Designing a nanobody against a bacterial DUF3168 domain-containing protein

Target, a bacterial DUF3168 domain-containing protein: MLNELRDSITSDLTTAGIKALGYIGEVITPPCALVVPSEPYLKRPDATERIPFRKVKANVDVLLLVPREGGEKAAAALIDDLIEDAYRALNQNHDIKAASRPGVVTVSGSKYVGSVLSIEALAEEP

Starting nanobody, numbered sequentially along the chain: EVQLVESGGGVVQPGGSLRLSCVASRIDISNKLMAWYRQTPGNQRDWLATIASLNIQIYADSVKGRFTVSRDNAKNTVYLQMNSLRPEDTALYYCRDEYDDYWGQGTLVTVSS

Predicted complex (target, then binder):
Amino acid sequence: MLNELRDSITSDLTTAGIKALGYIGEVITPPCALVVPSEPYLKRPDATERIPFRKVKANVDVLLLVPREGGEKAAAALIDDLIEDAYRALNQNHDIKAASRPGVVTVSGSKYVGSVLSIEALAEEP
Amino acid sequence: EVQLVESGGGVVQPGGSLRLSCVASRIDISNKLMAWYRQTPGNQRDWLATIASLNIQIYADSVKGRFTVSRDNAKNTVYLQMNSLRPEDTALYYCRDEYDDYWGQGTLVTVSS
């Protein structure tokens, strides 16, 4: 269930030629996408939502990273391209709820230009 | 109804610090992309910072390490810590839920001698 969701996201990214990582501790070689659990990873639907019995919401974030070198303008172009490529790759099979404004993000002590795509899926109650 | 309510604004001298809070009601913001913006009269709203899940923090270059965004999901609250404040930081500060596109009404920060 959750493993299948993350594998599906990773597979769609790699099929589109985007390097996808499932673990923040891996060596980060931008441009890349980190597929990470969101907080909360599983959540009951809000009382106002019409969700089928025994379903929960699963939340996954995709953190897109490009290098900061080459200046602010060059990094902005790279991250915009990566956002568009990732959106196109994921939107066919996944519910992308939001994409963050790109900006400076720190991962494992190093700084990058990054953006987060928030993905929501319905999953079976465990 | 869903509300985002900013607080913590006020008058502070240059070099001072303030912590802004954004409390959400009737919506759980724990998995949301939450952002801070500011606006000066006659100008567009400027994005400052976003906090994603797992406390992933994304900043505009304009704040250059002076501002820190954080969240406390138990209190359904997002914070903006502002240090080394300058007169140019005088603005109305807004909290936004980027995920659902909700805005707060803003809290005023005035930095002056």

All structures and binding effects here are predictions drawn from computer-generated interfaces, not measurements.

1. Q: What does Asn31Trp + Tyr99Asp do to binding? A: It is predicted to strengthen binding. In the binder's CDR1, Asn31 hydrogen-bonds to the target's Glu39 and Asn59. Trp31 instead bonds to the Pro40 backbone and spreads against Pro40, Leu42, Lys43, Lys57, Ala58 and Asn59. In CDR3, Tyr99 rests on the target's Lys97, Ala98 and Ser118, while Asp99 only grazes the first two. The broad tryptophan ring is a plausible source of the gain, but neither swap is tested alone. Both enter the baseline, the best design so far.

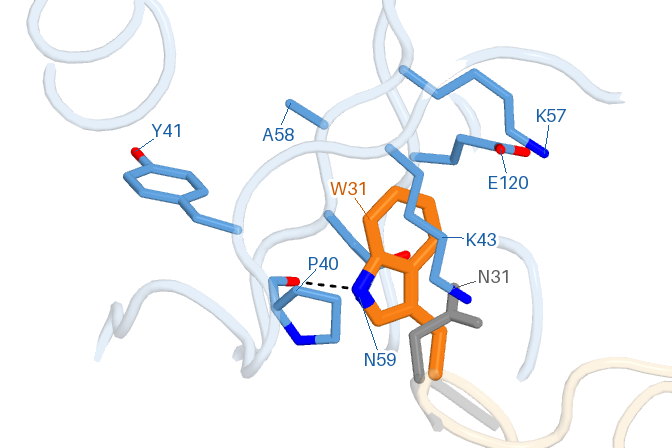
Asn31Trp near the target's Pro40, Lys43, Lys57 and Asn59, with the old side chain gray, the new one orange and target residues blue. Here and below, any dashes link polar atoms that lie close in one sampled model; the discussion ignores those that don't recur across predictions.

2. Q: Is the Glu98Leu variant a weaker or stronger partner for the target? A: Much weaker, the prediction suggests, with no reliable placement on the target. The binder's Glu98, in CDR3, has no lasting target contact to lose, so the contacts do not explain this. The baseline keeps Glu98.

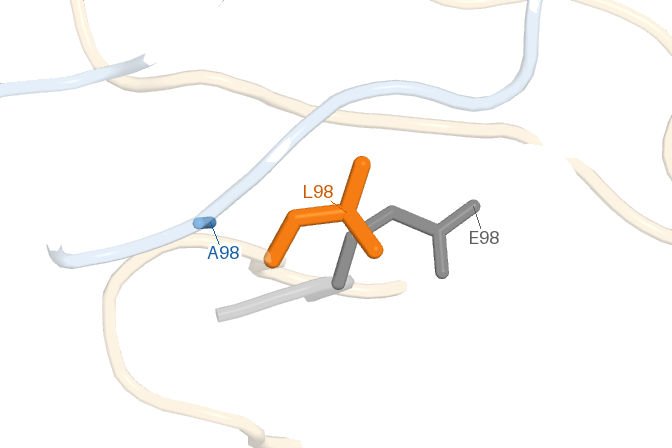
Glu98Leu beside the target's Ala98.

3. Q: How would binding shift if the binder took on Gln57Met + Ile58Thr? A: It is expected to weaken sharply, and the binding position becomes uncertain. In CDR2, Gln57 only brushes the target's Val104, Val105 and Thr106, while Ile58 lies against Gly103 and Ser115. A smaller, more polar threonine may cover that strand surface poorly, though the methionine could also contribute. Neither swap is kept.

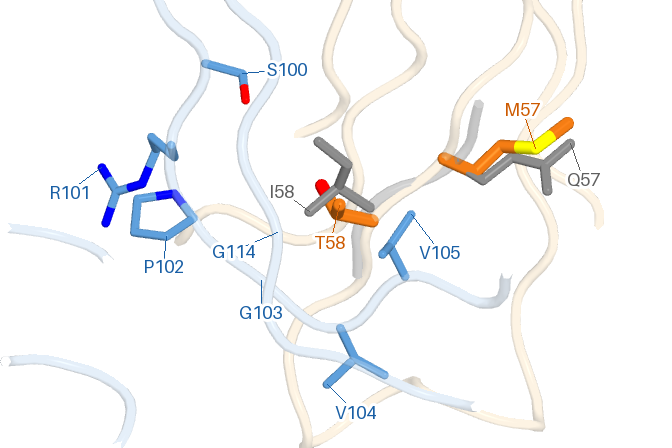
Gln57Met + Ile58Thr laid onto the earlier design's pose, near the target's Gly103, Val104 and Val105.

4. Q: If Leu54Glu were the only difference from the baseline, would binding remain the same? A: No, predicted binding falls steeply, and no convincing complex forms. Leu54, in CDR2, leans on the target's Val36 and Glu39. Glutamate would bring a negative charge toward Glu39 and the target's nearby Asp61, so repulsion is a reasonable inference. The baseline is unchanged.

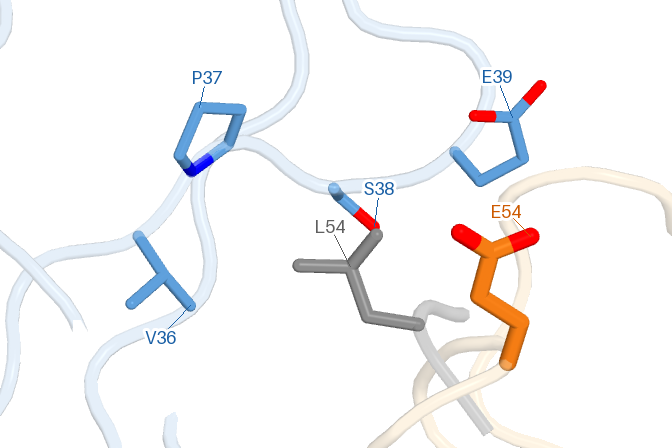
Leu54Glu with the target's Val36, Ser38 and Glu39.

5. Q: Is the Leu54Gly variant a stronger binder than the baseline? A: Yes, it is modelled as stronger. Glycine gives up the contacts with the target's Val36 and Glu39, but its backbone hydrogen-bonds to the target's Asp61. The binder's Ser53 gains hydrogen bonds to Glu39 and Asn59, and its Trp31 reaches Glu120, while Leu33 loses touch with Val116 and Ser53 no longer presses on Ser38. Removing the side chain may let the loop settle differently, and it suggests that glutamate's problem is more than the loss of leucine. Gly54 joins the baseline.

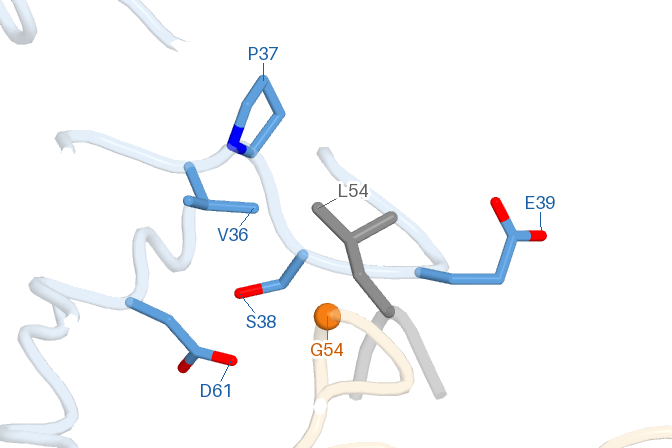
Leu54Gly with the target's Val36, Glu39 and Asp61.

6. Q: What does Leu33Thr + Asp99Ser do to binding? A: It greatly weakens predicted binding, leaving no dependable fit. Leu33, in CDR1, sits against the target's Ala98 and Ser100, whereas Asp99 hardly meets Lys97 and Ala98. Shortening the leucine and adding a hydroxyl looks the likelier cost, but the pair cannot settle that. Both swaps are dropped.

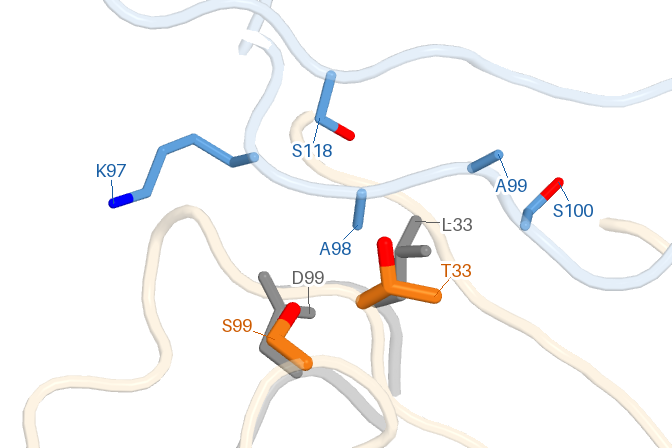
Leu33Thr + Asp99Ser near the target's Lys97, Ala98 and Ser100.

7. Q: Is the Ile29Leu + Asp99His variant a weaker or stronger partner for the target? A: Stronger, according to the model. Position 29, in CDR1, makes no steady target contact with either side chain. His99 rests on the target's Ala98, which Asp99 only skims, and a ring may suit that small nonpolar residue better than a carboxylate does. The binder's Leu33 regains Val116, and Ser53 presses on Ser38 again, although the hydrogen bonds gained in candidate 5 disappear. The credit cannot be divided, and both swaps are carried forward.

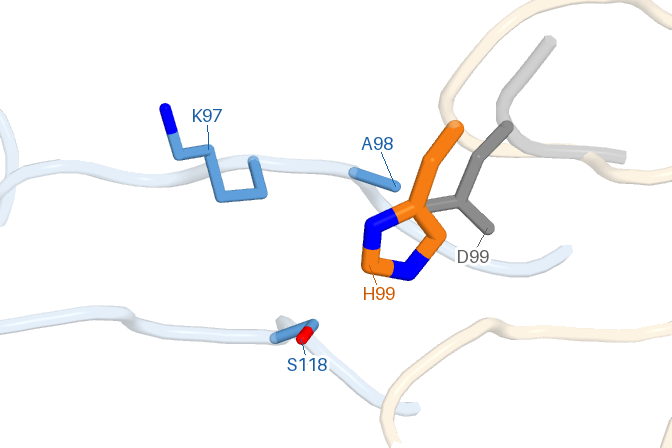
Asp99His beside the target's Lys97, Ala98 and Ser118.

8. Q: How would binding shift if the binder took on Asp28Asn + Ala52Val? A: It would likely be far weaker, as the model finds no secure arrangement. Asp28, in CDR1, forms a salt bridge with the target's Lys43, which neutral asparagine cannot reproduce. Ala52, in CDR2, already touches the target's Val116, so a branched valine may crowd it. Either could be responsible, and the baseline takes neither.

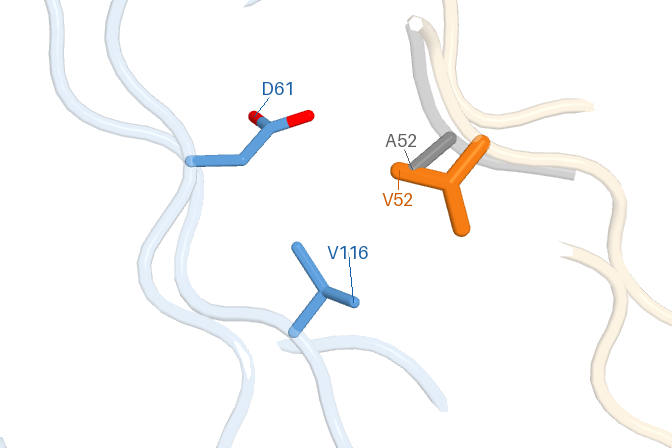
Ala52Val near the target's Asp61 and Val116.

9. Q: If Asp28Tyr + Ser30Arg were the only difference from the baseline, would binding remain the same? A: No, it is predicted to decrease. In CDR1, Asp28 and Ser30 hold the target's Lys43 by a salt bridge and a hydrogen bond. Tyr28 merely lies against that lysine, and Arg30 pairs with the target's Glu39 instead. The binder's Trp31 picks up Tyr41 but loses Leu42, Lys43 and its bond to the Pro40 backbone. The new salt bridge and added contacts elsewhere apparently do not repay the disrupted grip around Lys43. Asp28 and Ser30 stay.

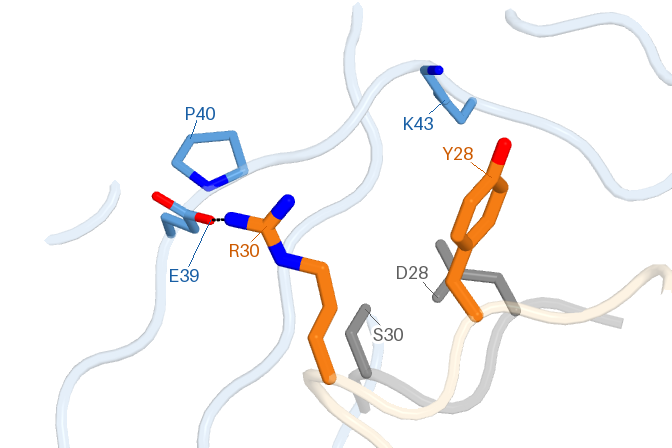
Asp28Tyr + Ser30Arg with the target's Glu39, Pro40 and Lys43.

10. Q: Is the Thr50Arg + Ile58Phe variant a stronger binder than the baseline? A: No, it is computed to be far weaker, without a trustworthy docking position. In CDR2, Thr50 lightly touches the target's Ser100, and Ile58 now fits against Gly103, Val105 and Val116. Both replacements are bulkier, and arginine adds positive charge near the target's Arg101, so crowding or repulsion may be involved. The pair is set aside.

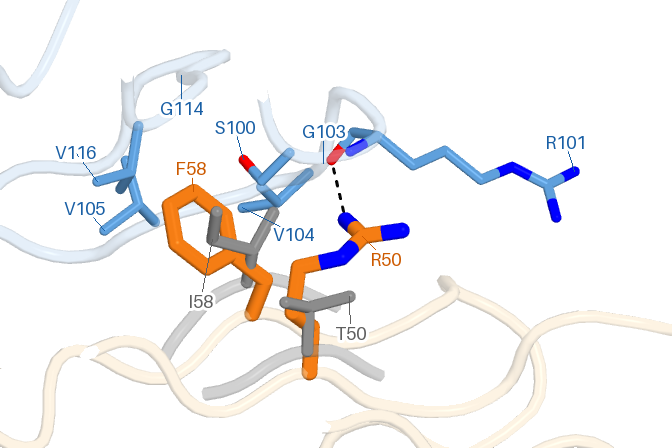
Thr50Arg + Ile58Phe near the target's Ser100, Arg101, Val105 and Val116.

11. Q: What does Leu33Lys + Ile58Thr do to binding? A: Predicted binding drops heavily, and the binder's placement is unresolved. Leu33 covers the target's Ala98, Ala99, Ser100 and Val116, while Ile58 adjoins it on Gly103, Val105 and Val116. A charge and a hydroxyl would both be awkward on this largely nonpolar surface. Ile58Thr also appears in candidate 3, but never alone, so its share is unknown. The baseline stands.

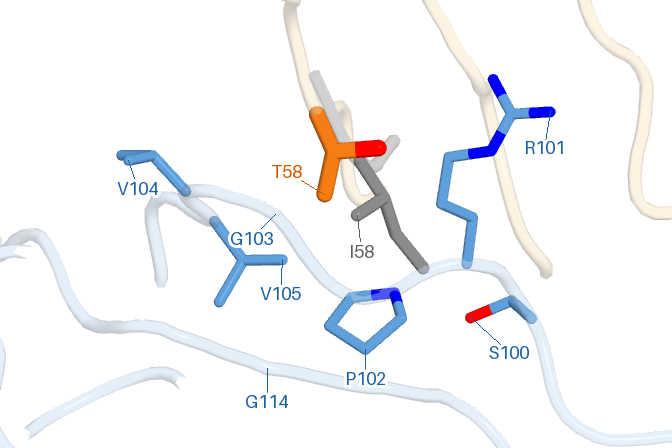
Ile58Thr near the target's Gly103, Val104 and Val105.

12. Q: Is the Leu33Gly variant a weaker or stronger partner for the target? A: Far weaker in the prediction, with no well-defined complex. This single swap strips away the side chain covering the target's Ala98, Ala99, Ser100 and Val116, probably leaving a gap. Unlike position 54, this site seems to need its side chain, and Leu33 remains.

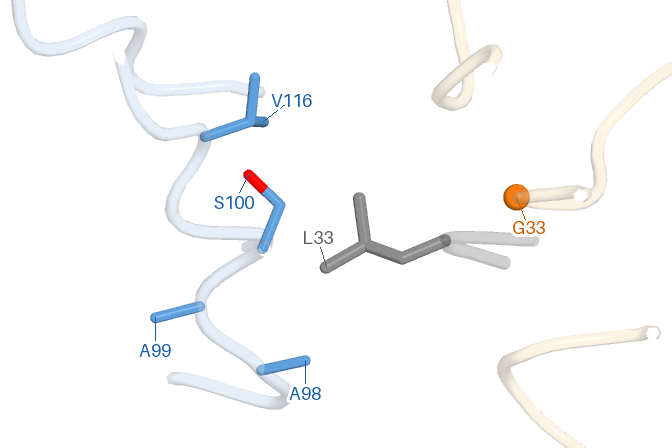
Leu33Gly with the target's Ala98, Ala99, Ser100 and Val116.

13. Q: How would binding shift if the binder took on Leu33Val? A: It is expected to weaken greatly, again without a reliable fit. Valine is hydrophobic, but it is shorter than leucine and branches closer to the backbone. It may fail to span the target's surface from Ala98 to Val116, which suggests that nonpolar character alone is insufficient. The swap is not adopted.

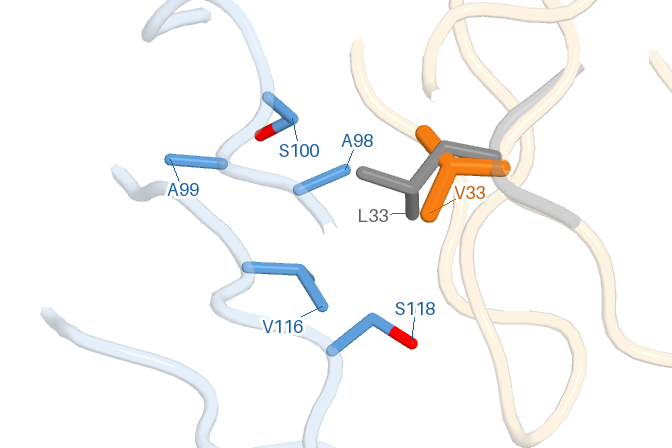
Leu33Val laid onto the earlier design's pose, near the target's Ala98, Ser100 and Val116.

14. Q: If Leu33Glu + Tyr59Ile were the only difference from the baseline, would binding remain the same? A: No, the model predicts a large decrease and cannot place the binder with confidence. Glutamate would bury a charge where Leu33 meets the target's Ala98, Ala99 and Val116. Tyr59, in CDR2, makes a backbone-to-backbone hydrogen bond with the target's Val104, which isoleucine could in principle preserve. That points toward position 33 without isolating it. Neither swap is retained.

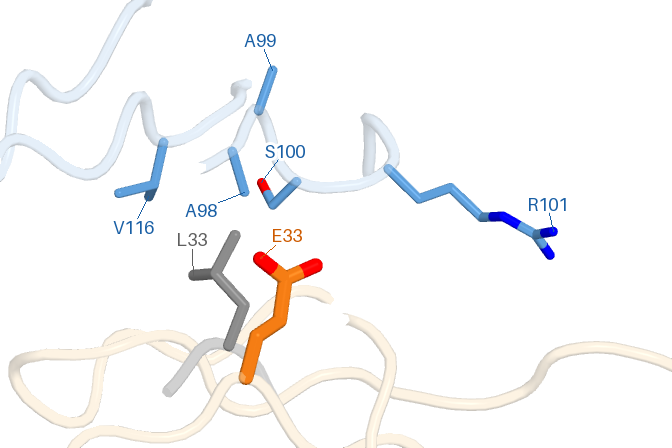
Leu33Glu with the target's Ala98, Ser100, Arg101 and Val116.

15. Q: Is the Leu33Tyr variant a stronger binder than the baseline? A: No, it is predicted to be much weaker, with no settled orientation. Tyrosine's long, rigid ring may not fit where leucine nestles against the target's Ala98, Ala99, Ser100 and Val116. With both smaller and larger residues faring badly, the site appears to select for shape. The baseline keeps leucine.

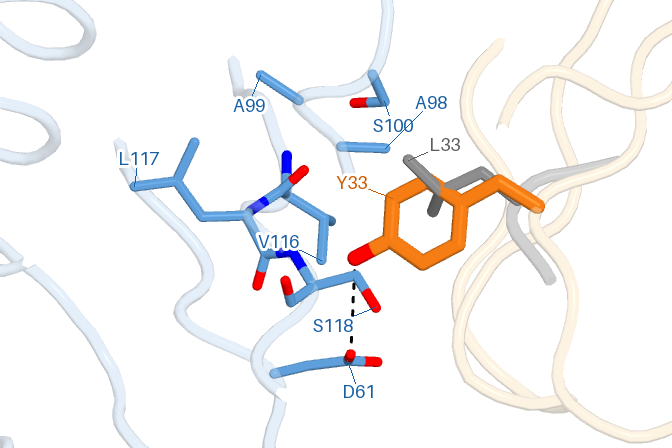
Leu33Tyr near the target's Ala98, Ser100, Val116 and Ser118.

16. Q: What does Ser53Tyr + Tyr59Arg do to binding? A: It sharply weakens modelled binding, and no credible complex emerges. Ser53, in CDR2, hydrogen-bonds to the target's Ser38 and Asp61, a close polar fit that a tyrosine ring would probably disturb. Arginine could keep Tyr59's backbone bond to the target's Val104, but its separate effect is untested. Both swaps are discarded.

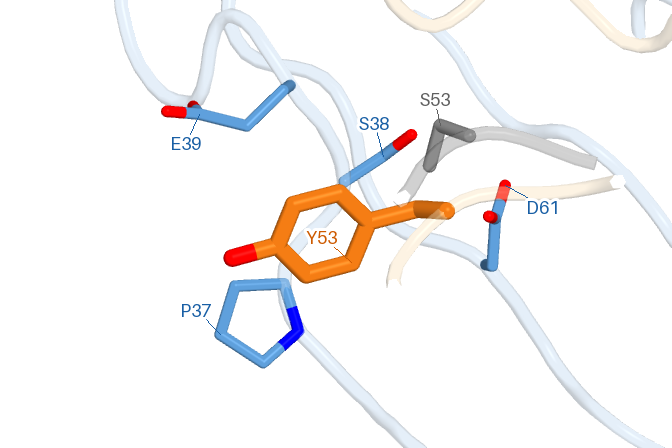
Ser53Tyr with the target's Ser38, Glu39 and Asp61.

The best design overall is candidate 7, which carries Ile29Leu + Asn31Trp + Leu54Gly + Tyr99His and is predicted to bind far better than the starting nanobody, with a confidently modelled interface.

Final sequence: EVQLVESGGGVVQPGGSLRLSCVASRIDLSWKLMAWYRQTPGNQRDWLATIASGNIQIYADSVKGRFTVSRDNAKNTVYLQMNSLRPEDTALYYCRDEHDDYWGQGTLVTVSS

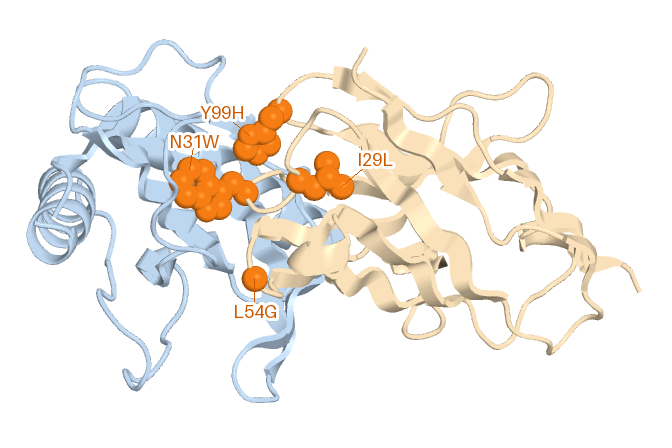
The whole final complex, with the target pale blue, the binder pale orange and the side chains that differ from the start as orange spheres.

The predictions favor a binder that fits closely over the target's nonpolar strand surface. Leucine at binder position 33 is the clearest preference, covering the target's Ala98 to Ser100 and Val116, with Ala52, Ile56 and Ile58 also gathered around Val116. Alongside them, the framework's Trp47 lies on the target's Arg101 to Gly103, and the backbone of Tyr59 pairs with Val104. On the other flank, the favored design lays a large aromatic, Trp31, across the target's Pro40, Leu42 and Lys57 to Asn59, while acidic Asp28 and small, polar Ser30 hold Lys43. It also keeps a small hydrogen-bonding Ser53 for the target's Ser38 and Asp61, glycine at 54, and His99 against the target's Ala98.

The predictions argue against shrinking or enlarging Leu33, placing glutamate at 54, or replacing the binder's Glu98 with leucine, even though Glu98 makes no steady contact. With less certainty, because these swaps come in pairs, they also discourage a charge at 33, giving up the salt bridge to the target's Lys43, changing Ile58, and adding bulk at 50, 52 or 53.